Student: The target is a bacterial 3-keto-disaccharide hydrolase domain-containing protein, or possibly one domain of it: MIGDRRSNAVESQVRYDFTQPLEGWETVTGKWGVEDVPGASKGKALVQRATNNDFNVIVAPVGPYTDVDVTVRFKPISGREDASGGIVFRFSDGRYYVIRANALEDNFNLYYYDRGRRQITGARVKAPALGQWHKLHISAEHDHIKGWLNDQPLIDHRDSRFASGRIGLWTKADSITAFDDLVISPIKP

The starting design is a 67-residue minibinder: QPDDYTEEARRNPAARAALARRHQLRDQREDLVEQLRNGAGDEAELQRELAAVMQAEVEDFRERLRQ

Predicted complex (target, then binder):
């Protein structure tokens, strides 16, 4: 029944290694597809290739979640204006949080989107190398949002704008970015 | 458009940091413009923030001319 997604009957972790065609994913913006990508754990990754939108978002076919832990690997393949990858969380009605890294900027930022993007907080960090795989990690528990890049803790902040929603992936502008090994874990009370 | 992130900038820490700062300021300006266009917040506060970012862009440009 379940292709490349693992599940169990009760509030279980969901994993995507992108070895199967996408099913049930919601493309909000962008051009998302499964491709062969060097360094992907099983040879294939989810790649965003649109270059002419402001932001590109795809949403996983699971959830919604209130409290959640998410990890994903990403590879910023190319981009001149931007070379980013992000985790979208608590996506509902076109509103969401996003935590993202950028190979062209020395920062790691938490934003919200509500009829426009606005930065909530951020951390200084050396820009992750273009053409290499990196790891993004978030947890959201009530209003407590944490974020890591390559296991370095960078965001520890409270924001109560959004309480629940779905999980997605994000790029900006002309970023061509691959994603792999998406793991979504509900945080139980 | 010319490459905003050159191979020389990648090898030169100061040049890389300057380019990264320029990208960050541009992103901040673009976000504030979008927020103002869509009415997504307090207009007066957003206008003050936008003015501050634009001033930072001017100072960044002046710093580059001194090099």
């Amino acid at each position: 029944m379940i292709g490349d997604r693992r599940s169990n009957a009760v509030e279980s972790q969901v994993r995507y290694d992108f070895t199967q065609p996408l099913e049930g994913w919601e493309t909000v913006t962008g051009k998302w597809g499964v491709e062969d990508v060097p360094g992907a754990s099983k040879g294939k990754a989810l790649v965003q290739r649109a270059t002419n939108n402001d932001f590109n978002v795809i949403v996983a076919p699971v959830g919604p979640y209130t409290d959640v832990d998410v990890t994903v690997r990403f590879k910023p393949i190319s981009g001149r204006e931007d070379a980013s990858g992000g985790i979208v969380f608590r996506f509902s009605d076109g509103r969401y949080y996003v935590i993202r890294a950028n190979a062209l900027e020395d920062n790691f930022n938490l934003y919200y989107y509500d009829r426009g993007r606005r930065q909530i907080t951020g951390a200084r960090v050396k820009a992750p190398a273009l053409g290499q795989w990196h790891k993004l990690h978030i947890s959201a528990e009530h209003d407590h949002i944490k974020g890591w890049l390559n296991d370095q803790p960078l965001i520890d902040h409270r924001d109560s704008r959004f309480a629940s929603g779905r999980i997605g992936l994000w790029t900006k502008a002309d970023s061509i970015t691959a994603f792999d090994d998406l793991v979504i874990s509900p945080i139980k009370p | 458009q010319p490459d905003d992130y050159t191979e020389e900038a990648r090898r030169n820490p100061a040049a890389r940091a300057a380019l990264a700062r320029r990208h960050q300021l541009r992103d901040q300006r673009e976000d504030l413009v979008e927020q103002l266009r869509n009415g997504a917040g307090d207009e007066a506060e957003l206008q003050r923030e936008l003015a501050a970012v634009m001033q930072a862009e001017v100072e960044d440009f002046r710093e580059r001319l001194r090099q």

Where do they meet?

Tutor: The binder lays its second helix across strands and loops of the target. That site offers acidic Glu81, Asp82, Glu105 and Asp106, nonpolar Leu104, and basic Lys172, Arg115, Arg117 and Arg118. All the structures and binding effects here come from computation, not measurement.

Student: The starting sequence is our working design. What happens with tyrosine in place of Asp27 and alanine in place of Leu46?

Tutor: Asp27, on the second helix, forms a salt bridge with the target's Lys172, while third-helix Leu46 only grazes its Arg118. This variant scores far below the working design. It has no reliable placement, and either mutation could be responsible.

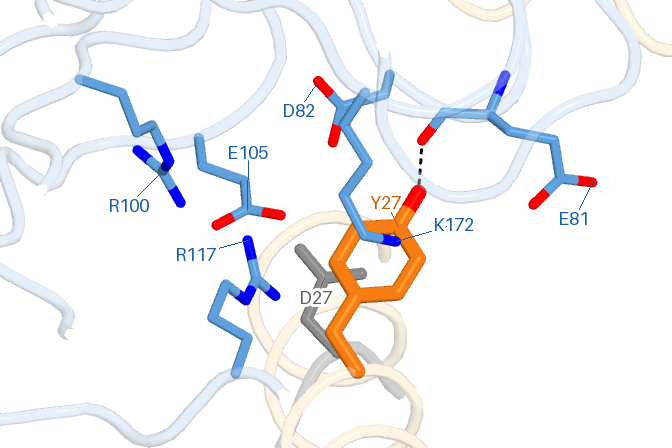
Tyrosine in place of Asp27 near the target's Asp82, Glu105 and Lys172, with the old side chain gray, the new orange and target residues blue. In every panel, a dashed line is a polar contact in that particular model; a bond that most other predictions lack is treated as absent in the text.

Student: And histidine in place of Gln24, with valine in place of Asp31?

Tutor: Both sit on the second helix: Gln24 hydrogen-bonds to the target's Asn107, and Asp31 pairs with its Arg117. Predicted affinity is much lower. The binding arrangement becomes uncertain; valine cannot form a salt bridge, but histidine may contribute too.

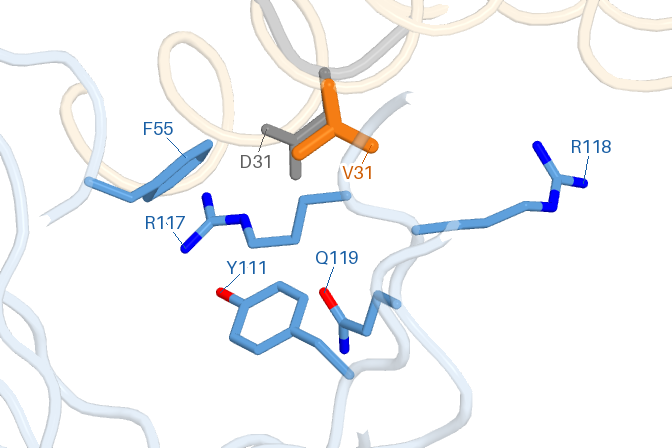
Valine in place of Asp31, overlaid near the target's Phe55, Tyr111 and Arg117.

Student: What about leucine in place of Arg16 and aspartate in place of Ala40?

Tutor: Arg16, early in the second helix, bridges to the target's Asp106 and touches its Lys126. Ala40, in a loop, rests against the target's Arg115. The modelled interaction gets far weaker. Asp40 pairs with the target's Arg115 and Arg118, but Leu16 finds no lasting partner, and the binder's Glu34, Asn38 and Glu49 lose contacts. New salt bridges need not mean a net gain.

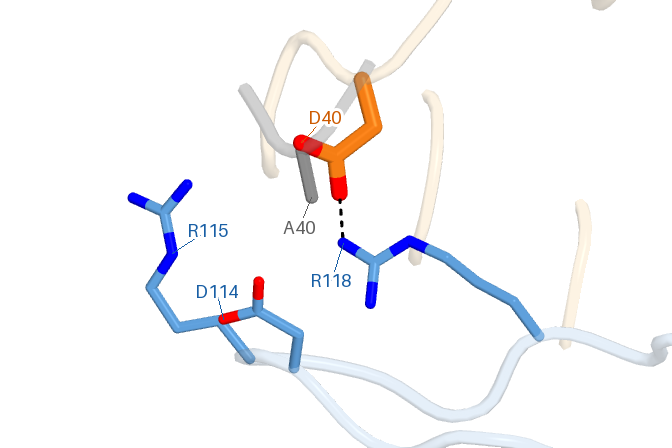
Aspartate in place of Ala40, with the target's Arg115 and Arg118.

Student: Suppose the only mutation is glutamine in place of Arg16, the partner of the target's Asp106?

Tutor: It comes out behind in the prediction. Gln16 hydrogen-bonds to Asp106, but the binder shifts, and its Ala20 and His23 lose contact with the target's Glu105. Arginine's charge and reach probably help hold this end in position.

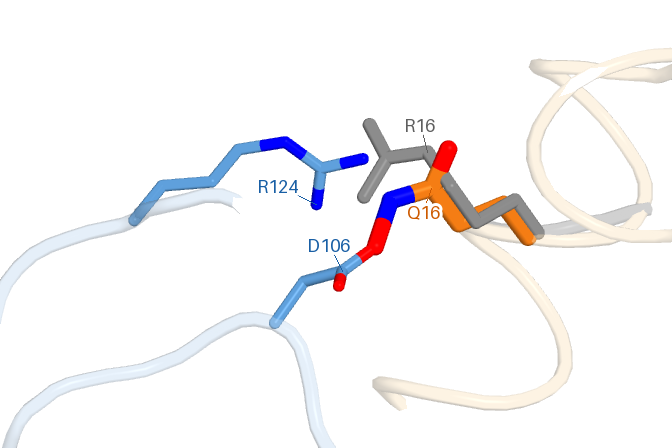
Glutamine in place of Arg16, overlaid with the target's Asp106 and Arg124.

Student: How about valine in place of Asn38 and aspartate in place of Glu49?

Tutor: Asn38, ending the second helix, hydrogen-bonds to the backbone of the target's Arg115; third-helix Glu49 pairs with its Arg118. The variant falls far behind in the prediction, with no trustworthy pose. Valine's side chain cannot hydrogen-bond and aspartate has less reach, but their effects cannot be separated.

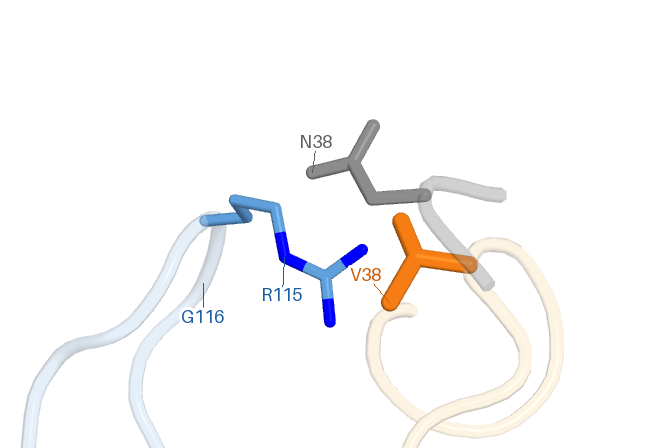
Valine in place of Asn38, beside the target's Arg115 and Gly116.

Student: What does tyrosine do in place of both Gln28 and Asp31?

Tutor: Gln28 has no regular partner, while Asp31 has its salt bridge to the target's Arg117. Predicted affinity drops sharply. No dependable complex emerges, which could reflect the lost charge, the added bulk or both.

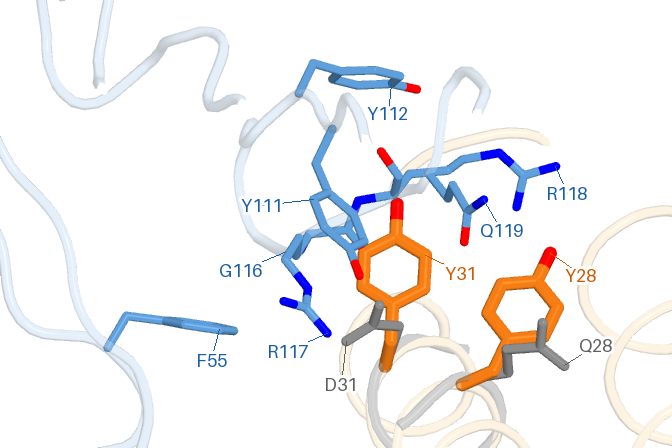
Tyrosines in place of Gln28 and Asp31, overlaid near the target's Tyr111, Arg117 and Arg118.

Student: And isoleucine in place of Asp27, alone?

Tutor: Besides pairing with the target's Lys172, Asp27 lies near its like-charged Asp82 and Glu105. This scores far below the working design. The binder has no convincing placement, so the salt bridge apparently outweighs any repulsion, and a nonpolar group likely suits these charged surroundings poorly.

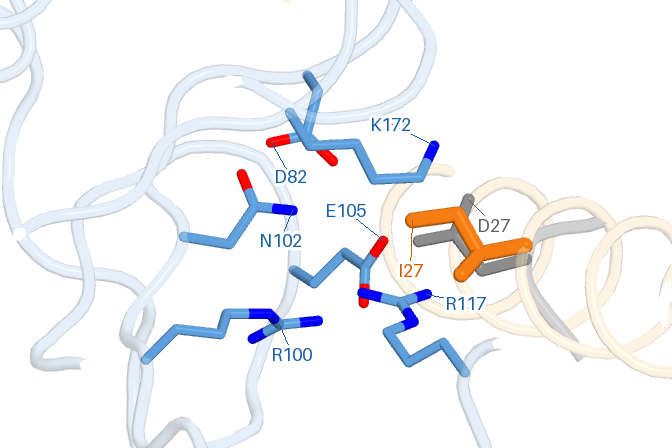
Isoleucine in place of Asp27, overlaid near the target's Asp82, Arg100, Glu105 and Lys172.

Student: On the first helix, what about lysine in place of Tyr5?

Tutor: Tyr5 leans against the target's Leu104. Predicted affinity is about the same, so the working design stays. Lys5 holds no persistent contact, suggesting that the ring adds little.

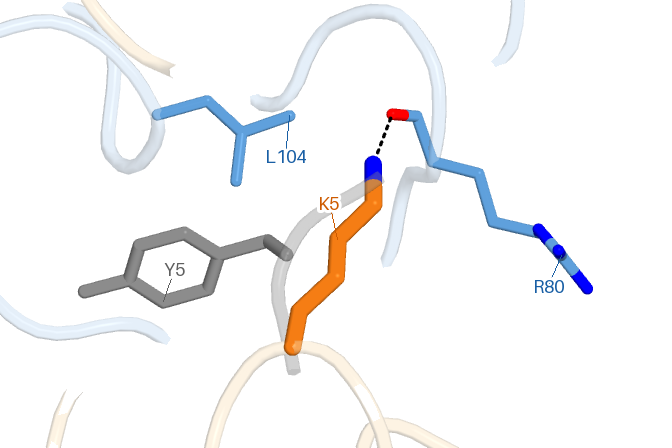
Lysine in place of Tyr5, with the target's Arg80 and Leu104.

Student: What comes of serine in place of Ala20?

Tutor: Ala20, on the second helix, sits against the target's Glu105. The variant scores above the working design and replaces it. Ser20 hydrogen-bonds to the backbone of the target's Asp106. Its hydroxyl probably helps by adding a polar link with hardly any extra bulk.

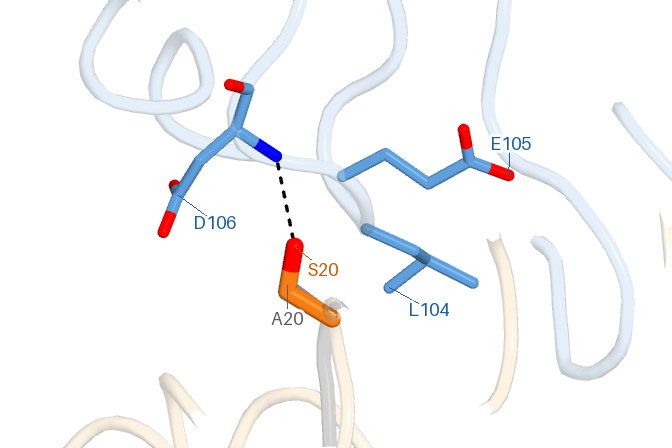
Serine in place of Ala20, beside the target's Leu104, Glu105 and Asp106.

Student: With Ser20 kept, how does tyrosine fare in place of both Gln1 and Glu34?

Tutor: Gln1, at the chain's tip, is free of the target. Second-helix Glu34 hydrogen-bonds to the target's Tyr113 and touches its Gly116, near its like-charged Asp54. The modelled interaction gets weaker. Tyr1 stays unengaged, while Tyr34 lies against the target's Arg115 and Gly116 without that hydrogen bond. The ring may fit poorly, though neither mutation is isolated.

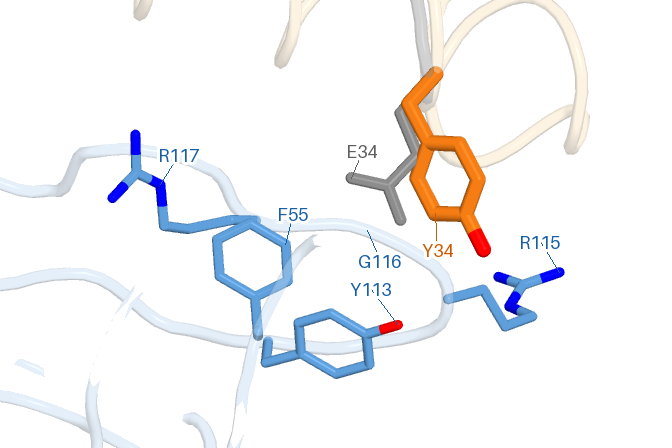
Tyrosine in place of Glu34, with the target's Tyr113, Arg115 and Gly116.

Student: What about serine in place of Asp31, which pairs with the target's Arg117?

Tutor: Predicted affinity is far lower. Ser31 hydrogen-bonds to Arg117's backbone, but the salt bridge is gone, and the binder's Gln35 loses its own bond to that backbone. Small, nonpolar and aromatic replacements all remove the negative charge, which is probably what this position needs.

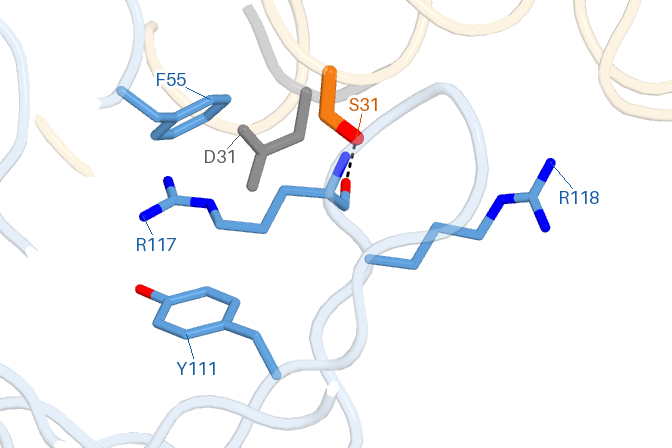
Serine in place of Asp31, near the target's Tyr111, Arg117 and Arg118.

Student: And tryptophan in place of Gln35?

Tutor: Gln35, a helical turn further along, hydrogen-bonds to the target's Arg118 and the backbone of its Arg117. The variant comes out behind in the prediction. Trp35 spreads over the target's Tyr112 and Gly116 through Arg118, and bonds to the backbone, but loses the hydrogen bond to Arg118. Broader coverage apparently cannot replace glutamine's polar fit.

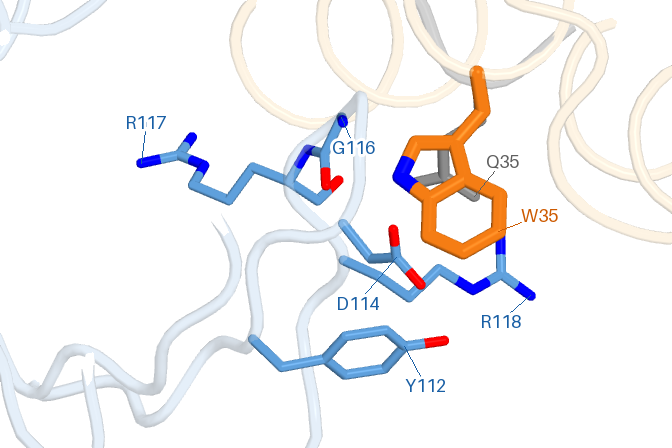
Tryptophan in place of Gln35, with the target's Tyr112, Gly116, Arg117 and Arg118.

Student: What happens with valine in place of Asp4 and phenylalanine in place of His23?

Tutor: First-helix Asp4 has no regular partner. Second-helix His23 hydrogen-bonds to the backbone of the target's Glu81 and touches its Leu104 and Glu105. The modelled interaction gets stronger, and both mutations join the working design. Val4 stays clear of the target, while Phe23 rests on Leu104 and Glu105 without the hydrogen bond. The binder's Arg26 gives up packing against Glu81 and gains a salt bridge to Glu105. A nonpolar ring plausibly suits the leucine, but no variant separates the two mutations.

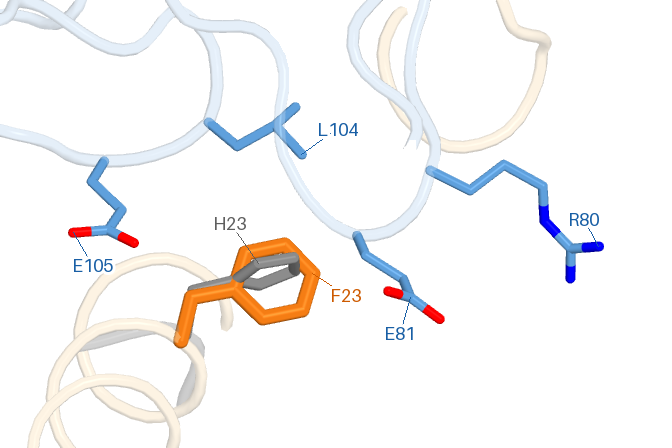
Phenylalanine in place of His23, with the target's Glu81, Leu104 and Glu105.

Student: How about leucine in place of Glu34, the hydrogen-bond partner of the target's Tyr113?

Tutor: It scores about level with the working design and is not kept. Leu34 touches only the target's Gly116. Perhaps relief from the target's Asp54 offsets the lost bond, whose absence alone therefore seems a poor explanation for the Tyr34 variant's result.

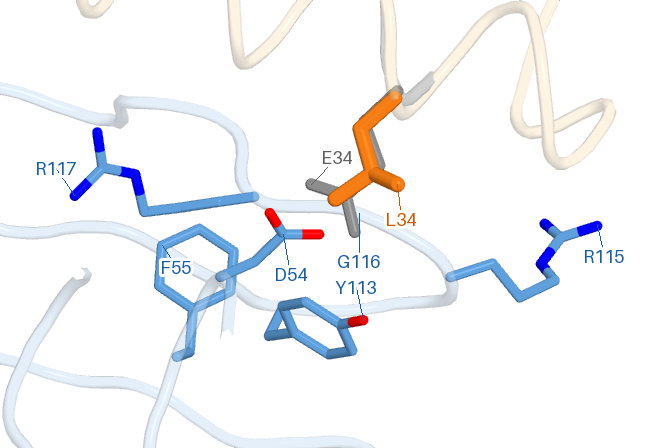
Leucine in place of Glu34, near the target's Asp54, Tyr113 and Gly116.

Student: And tyrosine in place of Arg10, with lysine in place of Glu49?

Tutor: First-helix Arg10 now touches the target's Leu130, and Glu49 pairs with its Arg118. Predicted affinity is lower. Tyr10 meets the target's Lys126 instead, and Lys49 has no partner. The binder's Ala40 gains a backbone bond to Arg118, but its Gln24 loses contacts and its Asp27 loses a salt bridge to the target's Arg100. Reversing the charge near Arg118 is a plausible cause, though Tyr10 may share responsibility.

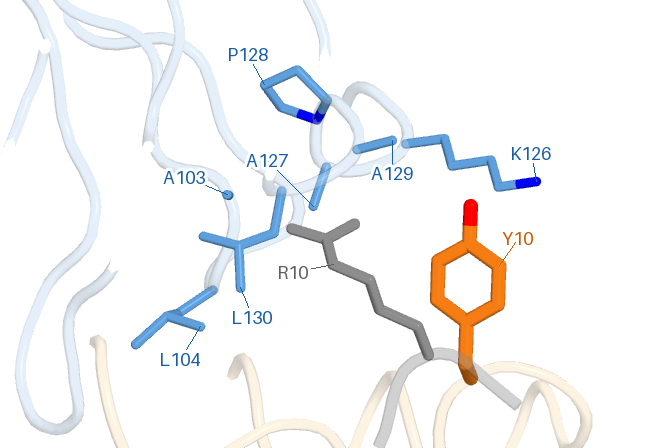
Tyrosine in place of Arg10, with the target's Lys126 and Leu130.

Student: What does serine do in place of Asp27?

Tutor: In this working design, Asp27 bridges to both Arg100 and Lys172 of the target. The modelled interaction gets weaker. The binder adopts a different pose, with Ser27 hydrogen-bonding to the target's Gln119. Like tyrosine and isoleucine, serine lacks the charge that seems to position the helix.

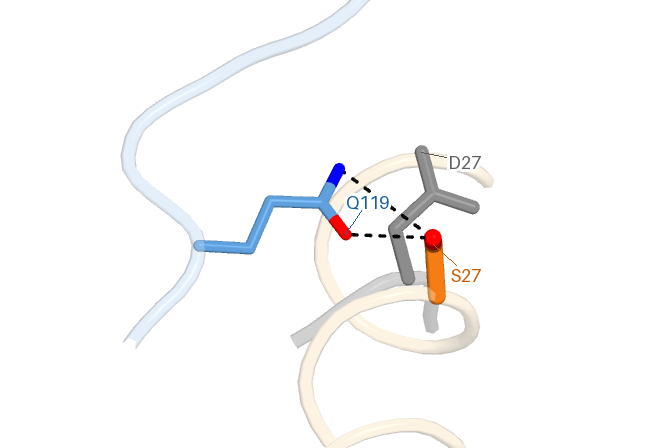
Serine in place of Asp27, overlaid with the target's Gln119.

Student: What about arginine in place of Ala15, a second-helix residue with no partner on the target?

Tutor: Predicted affinity is essentially unchanged, and alanine stays. Arg15 also finds no partner, so its charge is probably too remote to matter.

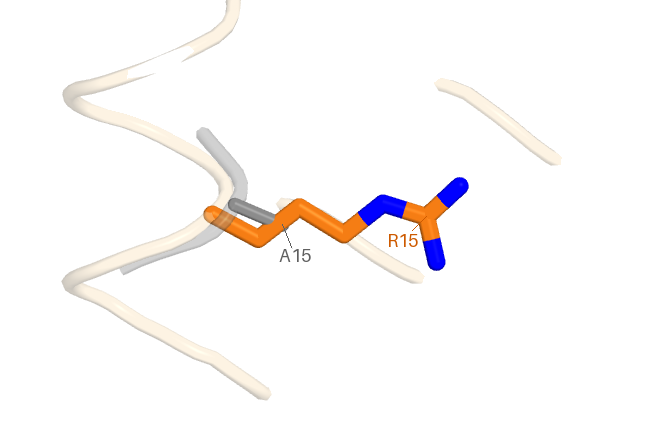
Arginine in place of Ala15, with no target residue near enough to draw.

Student: And glutamate in place of Gln24, with alanine in place of Arg48?

Tutor: Gln24 now lies against the target's Glu105 and Asn107; third-helix Arg48 is unengaged. The variant comes out roughly even in the prediction and is not adopted. Glu24 hydrogen-bonds to Asn107 and pairs with the target's Arg124, but sits near like-charged Glu105, so attraction and repulsion may cancel. Ala48 remains uninvolved.

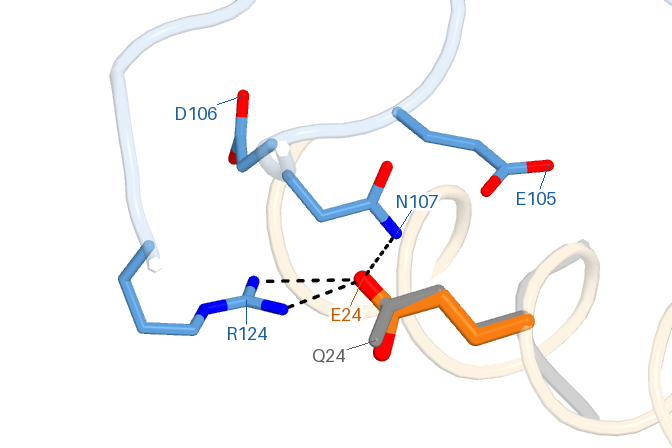
Glutamate in place of Gln24, with the target's Glu105, Asn107 and Arg124.

Student: Which design is best overall?

Tutor: The one carrying Val4, Ser20 and Phe23, which scores far above the start and has a confidently predicted interface: QPDVYTEEARRNPAARAALSRRFQLRDQREDLVEQLRNGAGDEAELQRELAAVMQAEVEDFRERLRQ

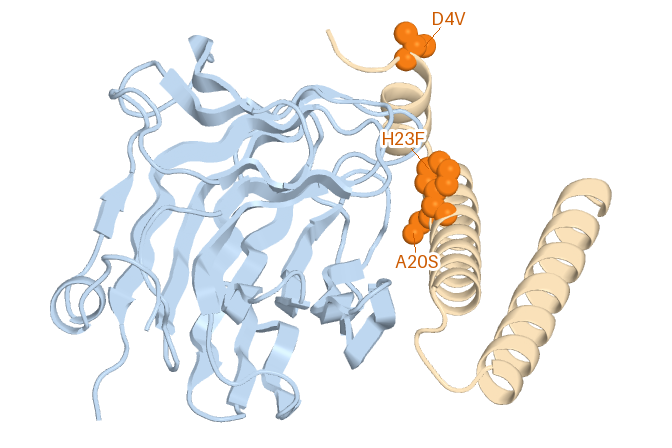
The final complex, with the target pale blue, the binder pale orange and side chains differing from the start as orange spheres.

Student: So what does this target want from a binder?

Tutor: The predictions favor a helix that matches its charges. The clearest needs are the binder's acidic Asp27, facing the target's Arg100 and Lys172, and Asp31, facing its Arg117. Toward the target's Leu104 to Asp106, they favor long, basic Arg16, small, hydrogen-bonding Ser20 and probably nonpolar Phe23, seen only alongside Val4. Toward its Arg115 to Arg118, they favor polar Gln35 and, on evidence from paired mutations only, Asn38 and acidic Glu49.

Binder positions 5 and 15 tolerate basic replacements, 34 accepts leucine, and 24 appears to accept glutamate. The predictions argue against neutralizing positions 16, 27 or 31, and against trading well-placed polar groups for bulky rings at the arginine-rich end of the site.